Client: What is the target, and where does the binder sit?

Consultant: It is an IPExxxVDY family protein from unclassified Bacteroides, possibly a single domain of it. A 76-residue minibinder lies against a largely hydrophobic strand and the neighbouring helices and loops.

Client: Here is the target sequence: MILYLLTMPKKVHKLTEKEDYRFRLAGISSAENDYRLSWSLNQILGINLVRMDNLEIYHKRLDDKQTFSQFEYFDEETLLQYRLISNRSVNGYLLEEMTNLDYLLQISGDMDEGWLESLLEKINSIDGVILAFLIDPTTLKSRKKLLQ

And the starting binder: MSRRAREFLAEAIRIFQETDDPAEALARIREMRRRLRAGEDGFREARESLAPGGPFGLDYILRVLERKLEKKIRRQ

Modelled complex:
């Protein structure tokens, strides 16, 4: 099983790009640190985001790695995958076109617009959240960074 | 997201964070929303590029900020 997944070709990853319509992305503006925000999200959404190894991206112009914290949770009842990613690192941004965003919440799976509107209302009710809103990932130059 | 939409969003967030009086902030956010709905210079393009075909565009964002400010005023 695991070896099979590790040997999957890039074409499979590109096919998951067609699932971008089932893959939704929210930008979150918040001054809270990642552990505090993840805790708040866990409380309001009833999920359990857990810290994972940092996302590492090589940046050509810097000739260096950029690292971004991330948290994940898979909900076995809804079959939704949640991923909270910091947009900031010590040496740049994950989405360079969106420097006013502090975090990204990536949700994969099958969801409808009503559920998504309710989700955003819950997140926007968090005192430490300035604003949460949907981003169309097809409009982002850096969108492939989110497919790792 | 277009450059115009990003500038619009940044301005709305700046008003929300930097205006001390919630009633003044609300008035400014409402004026931005009026201009957006009227299709004033550049706003139509920004609206279409942020969330084409969805209910979660710039108007939605401004409504969220309005609701937060209205809540602040009621707490006074």
């Amino acid at each position: 099983m695991i070896l099979y997944l590790l040997t999957m070709p890039k074409k499979v990853h590109k096919l998951t790009e067609k699932e971008d319509y089932r893959f939704r992305l929210a930008g979150i503006s918040s001054a809270e640190n990642d552990y505090r925000l993840s805790w708040s999200l866990n409380q309001i959404l009833g999920i359990n985001l857990v810290r994972m190894d940092n996302l590492e991206i090589y940046h050509k112009r810097l000739d260096d790695k950029q690292t971004f914290s991330q948290f994940e949770y898979f909900d076995e009842e809804t079959l939704l995958q949640y991923r909270l990613i910091s947009n900031r690192s010590v040496n740049g941004y994950l989405l360079e076109e969106m420097t006013n965003l502090d975090y990204l919440l990536q949700i994969s799976g099958d969801m409808d617009e009503g559920w998504l509107e309710s989700l955003l209302e819950k997140i926007n009710s968090i005192d430490g959240v300035i604003l949460a809103f949907l981003i169309d990932p097809t409009t982002l130059k850096s969108r492939k960074k989110l497919l790792q | 997201m277009s450059r115009r939409a990003r500038e619009f969003l940044a301005e709305a967030i700046r008003i929300f964070q930097e205006t001390d009086d919630p009633a003044e902030a609300l008035a400014r956010i409402r004026e931005m929303r009026r201009r957006l709905r009227a299709g004033e210079d550049g706003f139509r393009e920004a609206r279409e590029s942020l969330a084409p075909g969805g209910p979660f565009g710039l108007d939605y964002i401004l409504r969220v900020l309005e609701r937060k400010l209205e809540k602040k005023i009621r707490r006074q």

How do they meet?

Consultant: The binder's first and fourth helices cover target I130, L131 and F133, with polar contacts around them. All structures and binding effects here are computed, and none is measured. Each candidate makes changes to the best binder so far, the reference, and is compared with it.

Client: What is the verdict on L to R at position 9?

Consultant: Highly detrimental, by prediction. Binder L9 rests against target F133. Arginine still reaches that ring, but probably pays for bringing a charge onto a hydrophobic surface. Binder M1 also loses its hold on target M98 and T139, and binder R6 its hydrogen bond to target E97.

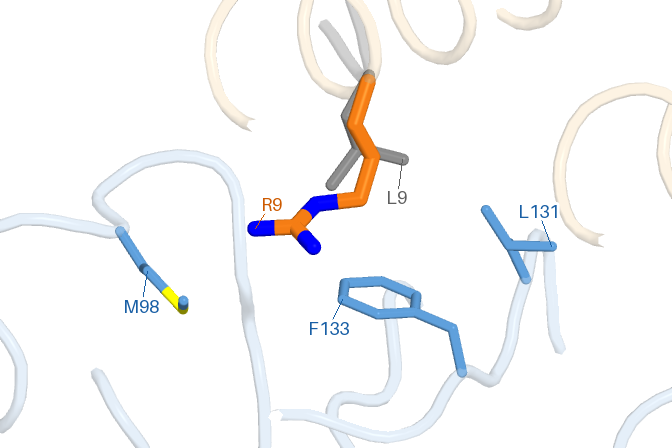
L to R at position 9 near target M98, L131 and F133, with the old side chain gray, the new one orange and target residues blue. Each close-up shows one of several predicted models, with close polar atoms joined by dashes; the text counts only contacts that most of the models share.

Client: Is the interaction likely to be reinforced by M to S at position 1, P to T at position 55 and I to F at position 61?

Consultant: No, it is predicted to stay about as it is, so the reference stands. S1 gives up target M98 and T139, and T55, like the proline, only grazes the target. The larger F61 keeps target L131 and F133 and adds L120 and L134. Gains and losses may cancel.

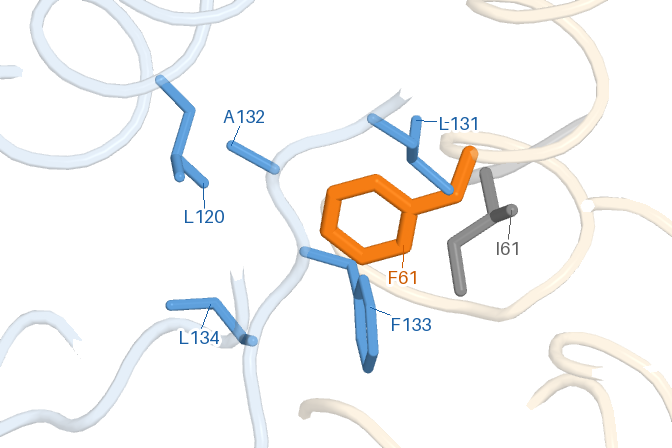
I to F at position 61, with target L120, L131, F133 and L134.

Client: Can you tell me whether I to T at position 61 and K to H at position 68 damage the interface?

Consultant: Yes, predicted binding suffers badly, and no reliable pose emerges. In the reference, I61 covers target L131 and F133, while K68 hydrogen bonds to the target backbone at N124 and V129. Threonine is more polar and histidine has less reach, so either could be responsible.

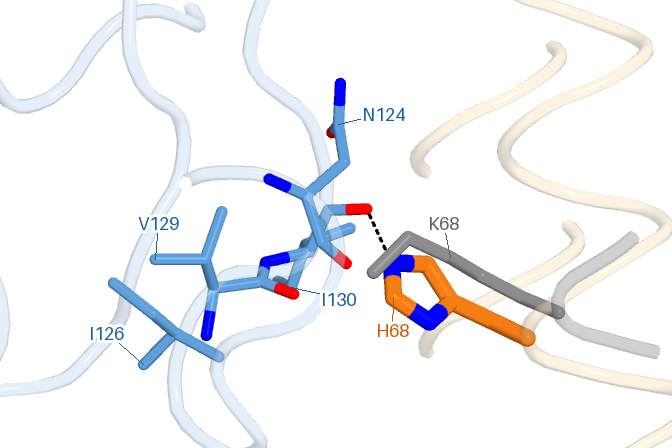
K to H at position 68, with target N124 and V129.

Client: How does R to H at position 6 affect recognition of the target?

Consultant: Modelled recognition looks essentially the same, and the change is not kept. Like arginine, histidine hydrogen bonds to the backbone of target E97 and lies against E97 and M98, suggesting that a full positive charge is unnecessary here.

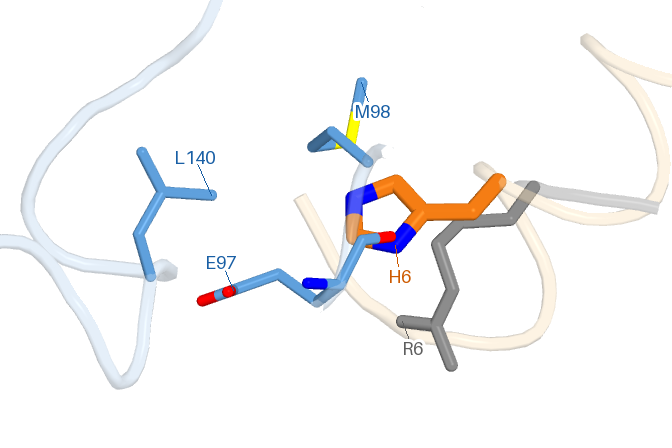
R to H at position 6, with target E97 and M98.

Client: Do I to N at position 13 and R to K at position 67 compromise binding relative to the reference?

Consultant: Yes, severely in the prediction, which cannot place the binder with confidence. I13 normally touches target L131, and R67 forms a salt bridge with target E121. Lysine keeps the charge, so polar asparagine on the hydrophobic strand is the likelier cause, though the changes are not separated.

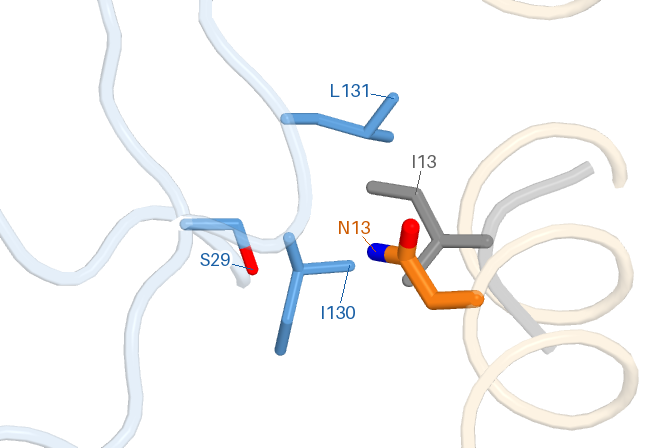
I to N at position 13, with target S29, I130 and L131.

Client: Does F to R at position 56 sacrifice binding strength?

Consultant: No, predicted strength is preserved, and the reference stays. From a binder loop, F56 contacts target E113, L116, E117, L120 and L134. Arginine keeps L134 and forms a salt bridge with E113, which may offset the lost packing and the like charge of target R24 nearby.

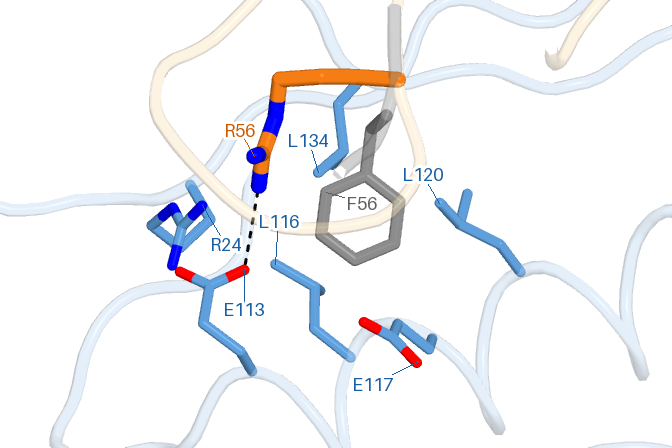
F to R at position 56, with target R24, E113, L120 and L134.

Client: Your verdict on R to Y at position 6, A to L at position 10 and K to Y at position 68?

Consultant: Predicted to be very detrimental, with no dependable pose. The changes replace both R6 and K68, which hydrogen bond to the target backbone, and add bulk where A10 just brushes target N100. Lost bonds or crowding could explain it.

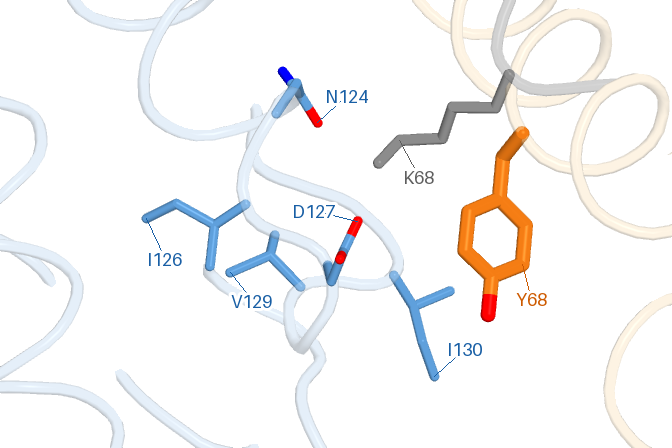
K to Y at position 68, with target N124, D127 and V129.

Client: Is the interaction likely to be strengthened by F to Y at position 16, R to M at position 67 and K to L at position 68?

Consultant: No, it is expected to be greatly undermined, and the binder's placement is uncertain. Tyrosine adds a hydroxyl where F16 meets target I130. Methionine cannot form the salt bridge to target E121, and leucine's side chain cannot donate the hydrogen bonds of K68. This edge of the site plausibly needs polar partners.

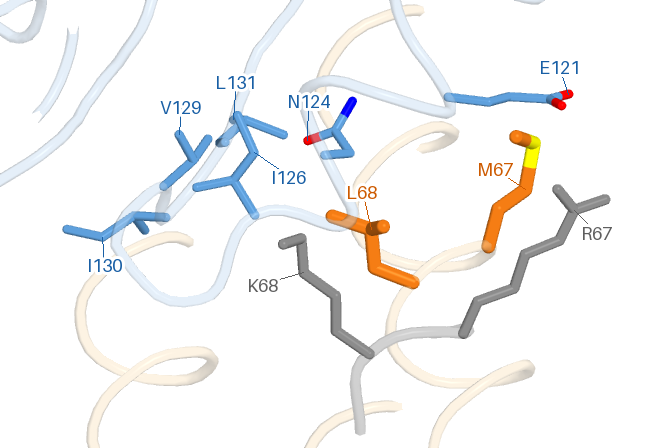
K to L at position 68 and R to M at position 67, with target E121, N124 and V129.

Client: Would R to F at position 47 and L to F at position 65 damage the interface?

Consultant: No, they are predicted to benefit binding, and this candidate becomes the reference. L65 reaches only target L131, whereas the broader F65 also covers I130. Hydrogen bonds appear from binder Y60 to target N124 and between the backbones of binder M1 and target T139. Position 47, in the third helix, has no steady contact before or after, but may contribute indirectly.

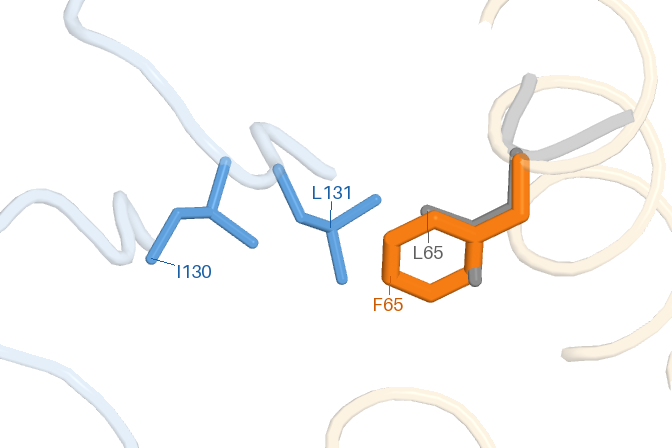
L to F at position 65, with target I130 and L131.

Client: Could you help me understand the effect of A to R at position 5 on recognition?

Consultant: Predicted recognition suffers, so alanine stays. Neither residue holds a contact with the target from this spot in the first helix. The bond between the backbones of binder M1 and target T139 disappears, but the contacts do not show why.

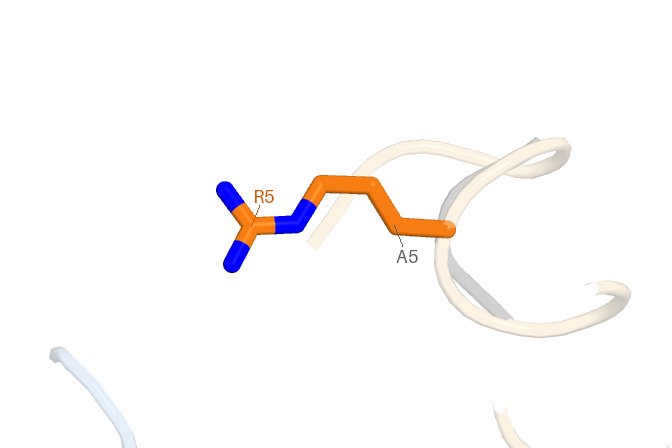
A to R at position 5, with no target residue close enough to draw.

Client: Do M to R at position 1, V to I at position 64 and F to V at position 65 compromise binding?

Consultant: Yes, computed binding is far worse. R1 loses target M98 and T139, while the small V65 leaves target I130 and scarcely reaches L131. I64 retains valine's contacts with target N124 and L131, so the other changes look more suspect.

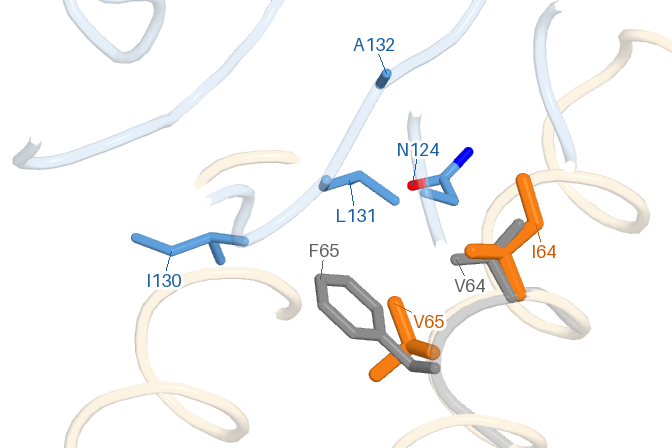
V to I at position 64 and F to V at position 65, with target N124, I130 and L131.

Client: Is strength sacrificed by M to Y at position 1, L to S at position 9 and I to L at position 13?

Consultant: Yes, a great deal of predicted strength is lost. Y1 leans on target T139 but drops the hydrogen bonds and the M98 contact. S9 no longer reaches target F133, position 13 stays marginal, and binder F65 slips off target I130. Reduced hydrophobic cover is a plausible cause.

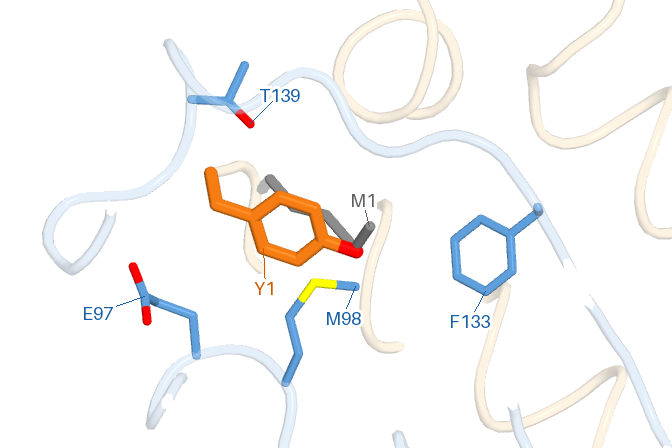
M to Y at position 1, with target E97, M98, F133 and T139.

Client: What is the verdict on L to Y at position 50, F to G at position 56 and I to V at position 61?

Consultant: Beneficial in the prediction, and all three enter the reference. Y50 skims target F133 through D136, where leucine brushes only the ends of that stretch. V61 keeps target L131 and F133. G56 gives up the ring's packing, so the contacts do not readily explain the gain; glycine may let the loop settle differently.

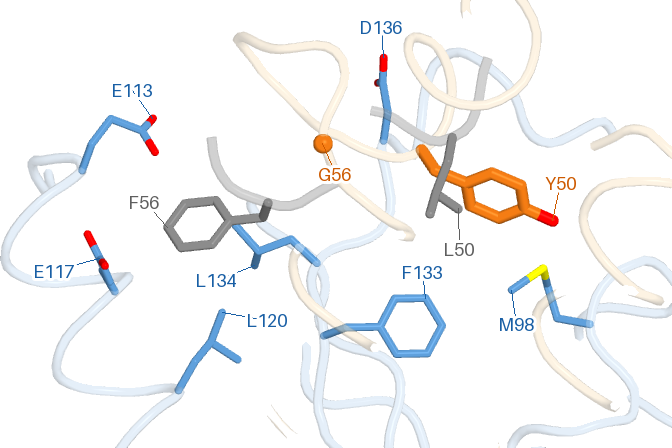
L to Y at position 50 and F to G at position 56, with target E117, L120, F133, L134 and D136.

Client: Are A to S at position 10, Y to S at position 60 and R to G at position 67 likely to reinforce the interaction?

Consultant: No, the modelled interaction is heavily undermined. S60 loses tyrosine's packing against target L120 and F133 and its hydrogen bond to N124. G67 loses the salt bridge to target E121 and may loosen the fourth helix. Position 10 still only grazes target N100.

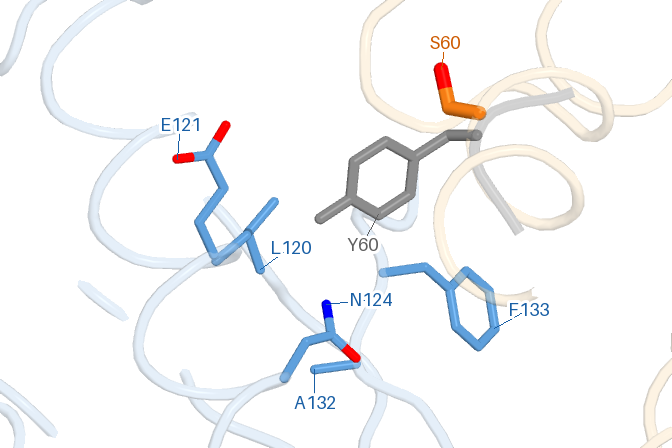
Y to S at position 60, with target L120, N124 and F133.

Client: Can you say whether S to P at position 49 and F to L at position 65 harm the interface?

Consultant: No, binding is expected to hold, and the reference is unchanged. P49 sits against target D136, which serine only brushes, while L65 gives up most of the contact with target I130 and L131. Either these offset each other, or the ring at 65 matters less than its contacts suggest.

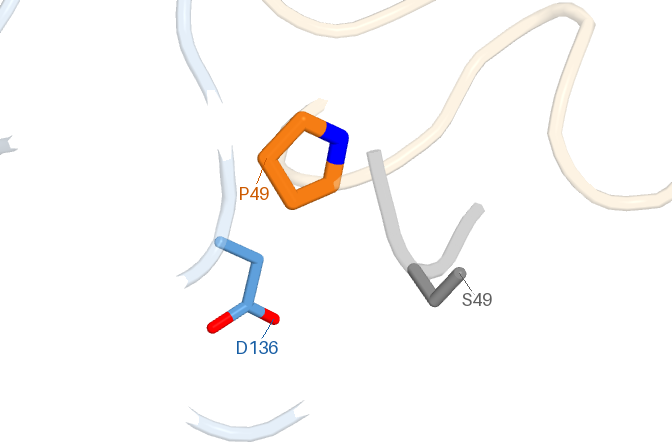
S to P at position 49 beside target D136, with the old binder laid onto the new pose.

Client: What does L to A at position 58 do to recognition?

Consultant: Predicted recognition improves, making this the reference. Neither residue steadily touches the target from this spot in the fourth helix, so the smaller side chain may let the binder reseat. Binder M1 gains a backbone hydrogen bond with target E97, and L9 gains target N100. Binder I13 moves from target L131 to I130, from which binder Q17 eases away.

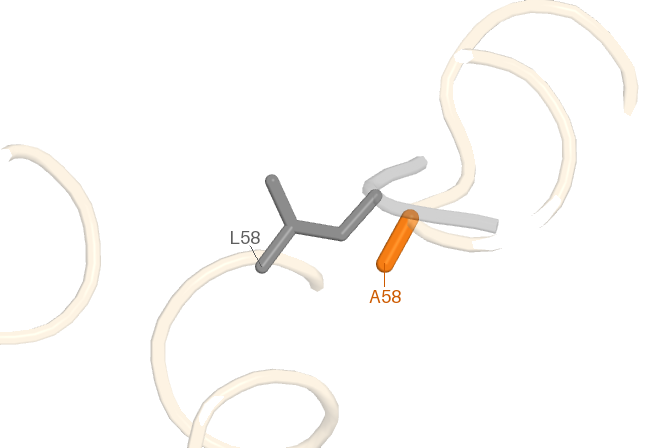
L to A at position 58, with no target residue near enough to show.

Client: Do Y to K at position 50 and G to D at position 56 compromise binding against that reference?

Consultant: Yes, predicted binding is worse. In the reference, Y50 lies on target M98 and shares a backbone hydrogen bond with D136. Lysine keeps neither, D56 finds no steady partner, and binder F47 and A51 lose their current contacts with target F133. Either change could unseat this segment.

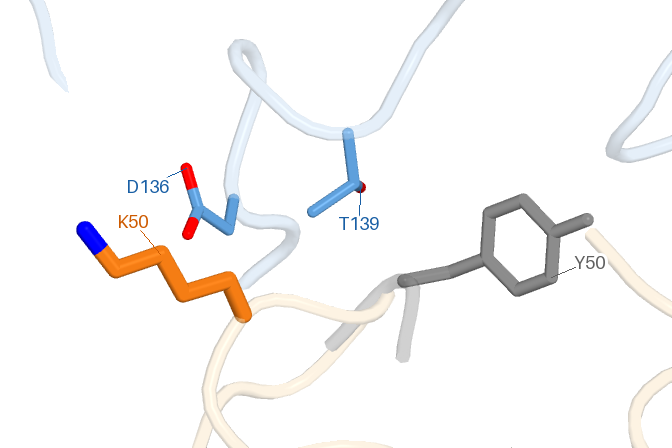
Y to K at position 50 near target D136 and T139, with the old binder laid onto the new pose.

Client: Do Q to L at position 17 and V to S at position 64 cost binding strength?

Consultant: Yes, computed strength falls. Position 17 stays at the fringe of target I130, but S64 largely loses valine's packing against target N124 and L131, the likelier cause. Binder M1 also releases target E97 and M98. A regained salt bridge from binder R67 to target E121 does not make up the difference.

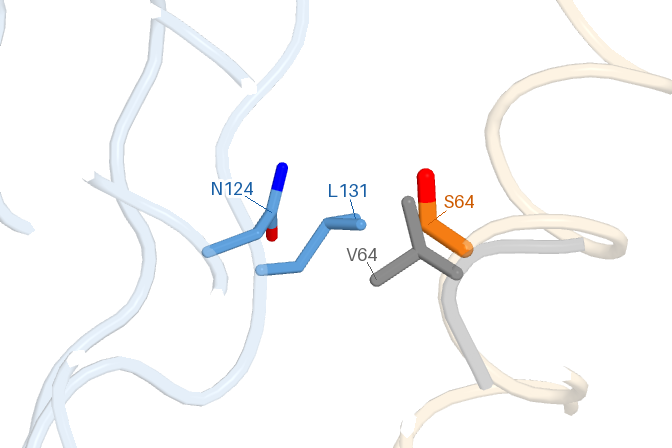
V to S at position 64, with target N124 and L131.

Client: Your verdict on P to V at position 55, G to W at position 56 and K to H at position 68?

Consultant: Strongly detrimental by prediction, and the binder adopts a different pose. V55 loses proline's packing against target L120 and L134 and its backbone bond to L134, while W56 merely grazes target L147. H68 lies against target F74, with lysine's bonds to N124 and V129 gone. No single change can be blamed.

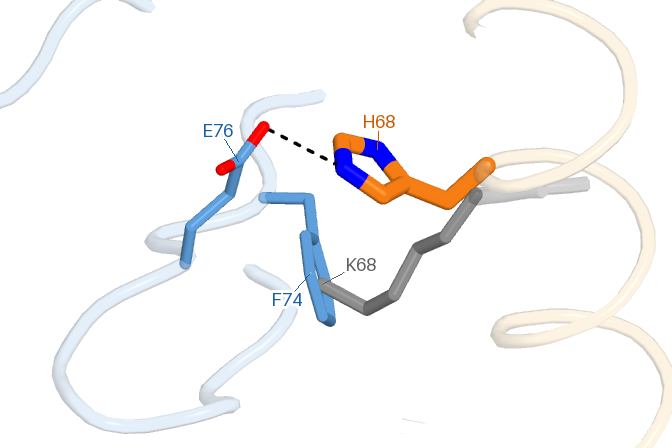
K to H at position 68 near target F74 and E76, with the old binder laid onto the new pose.

Client: Which design is best overall?

Consultant: The candidate with L to A at position 58, which also carries F47, Y50, G56, V61 and F65. It is predicted to bind far better than the start, with a confidently modelled interface.

Its sequence is: MSRRAREFLAEAIRIFQETDDPAEALARIREMRRRLRAGEDGFREAFESYAPGGPGGADYVLRVFERKLEKKIRRQ

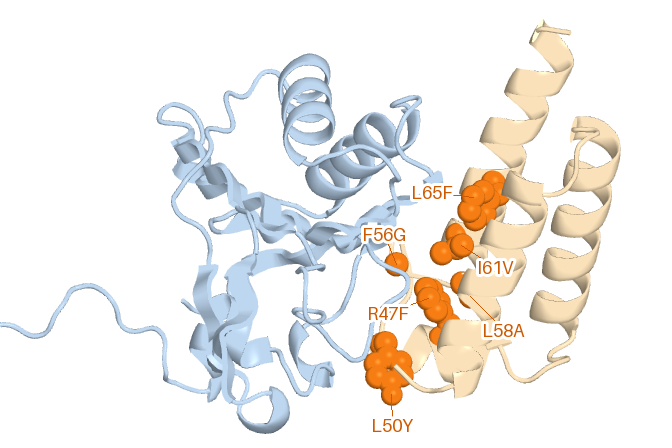
The final complex, with the target pale blue, the binder pale orange and side chains that differ from the start as orange spheres.

Client: So what does this target want from a binder?

Consultant: The predictions favor hydrophobic cover over target I130, L131 and F133, supplied by binder L9, I13, F47, V61, V64 and F65. Size has some latitude: isoleucine or phenylalanine at 61 and leucine at 65 appear in candidates that hold their ground.

Around that patch, they favor binder Y60 for packing and a hydrogen bond to target N124, and K68 for reaching the target backbone. Binder M1, Y50 and P55 combine packing with backbone bonds to target E97, D136 and L134, respectively. Small residues suit binder position 58 and possibly 56, although most of these preferences come from combined changes.

The clearest things to avoid are arginine at binder position 9 and, less severely, at 5. More tentatively, the predictions discourage small polar residues at 9, 13, 60, 61 and 64, valine at 65, and replacing the lysine at 68.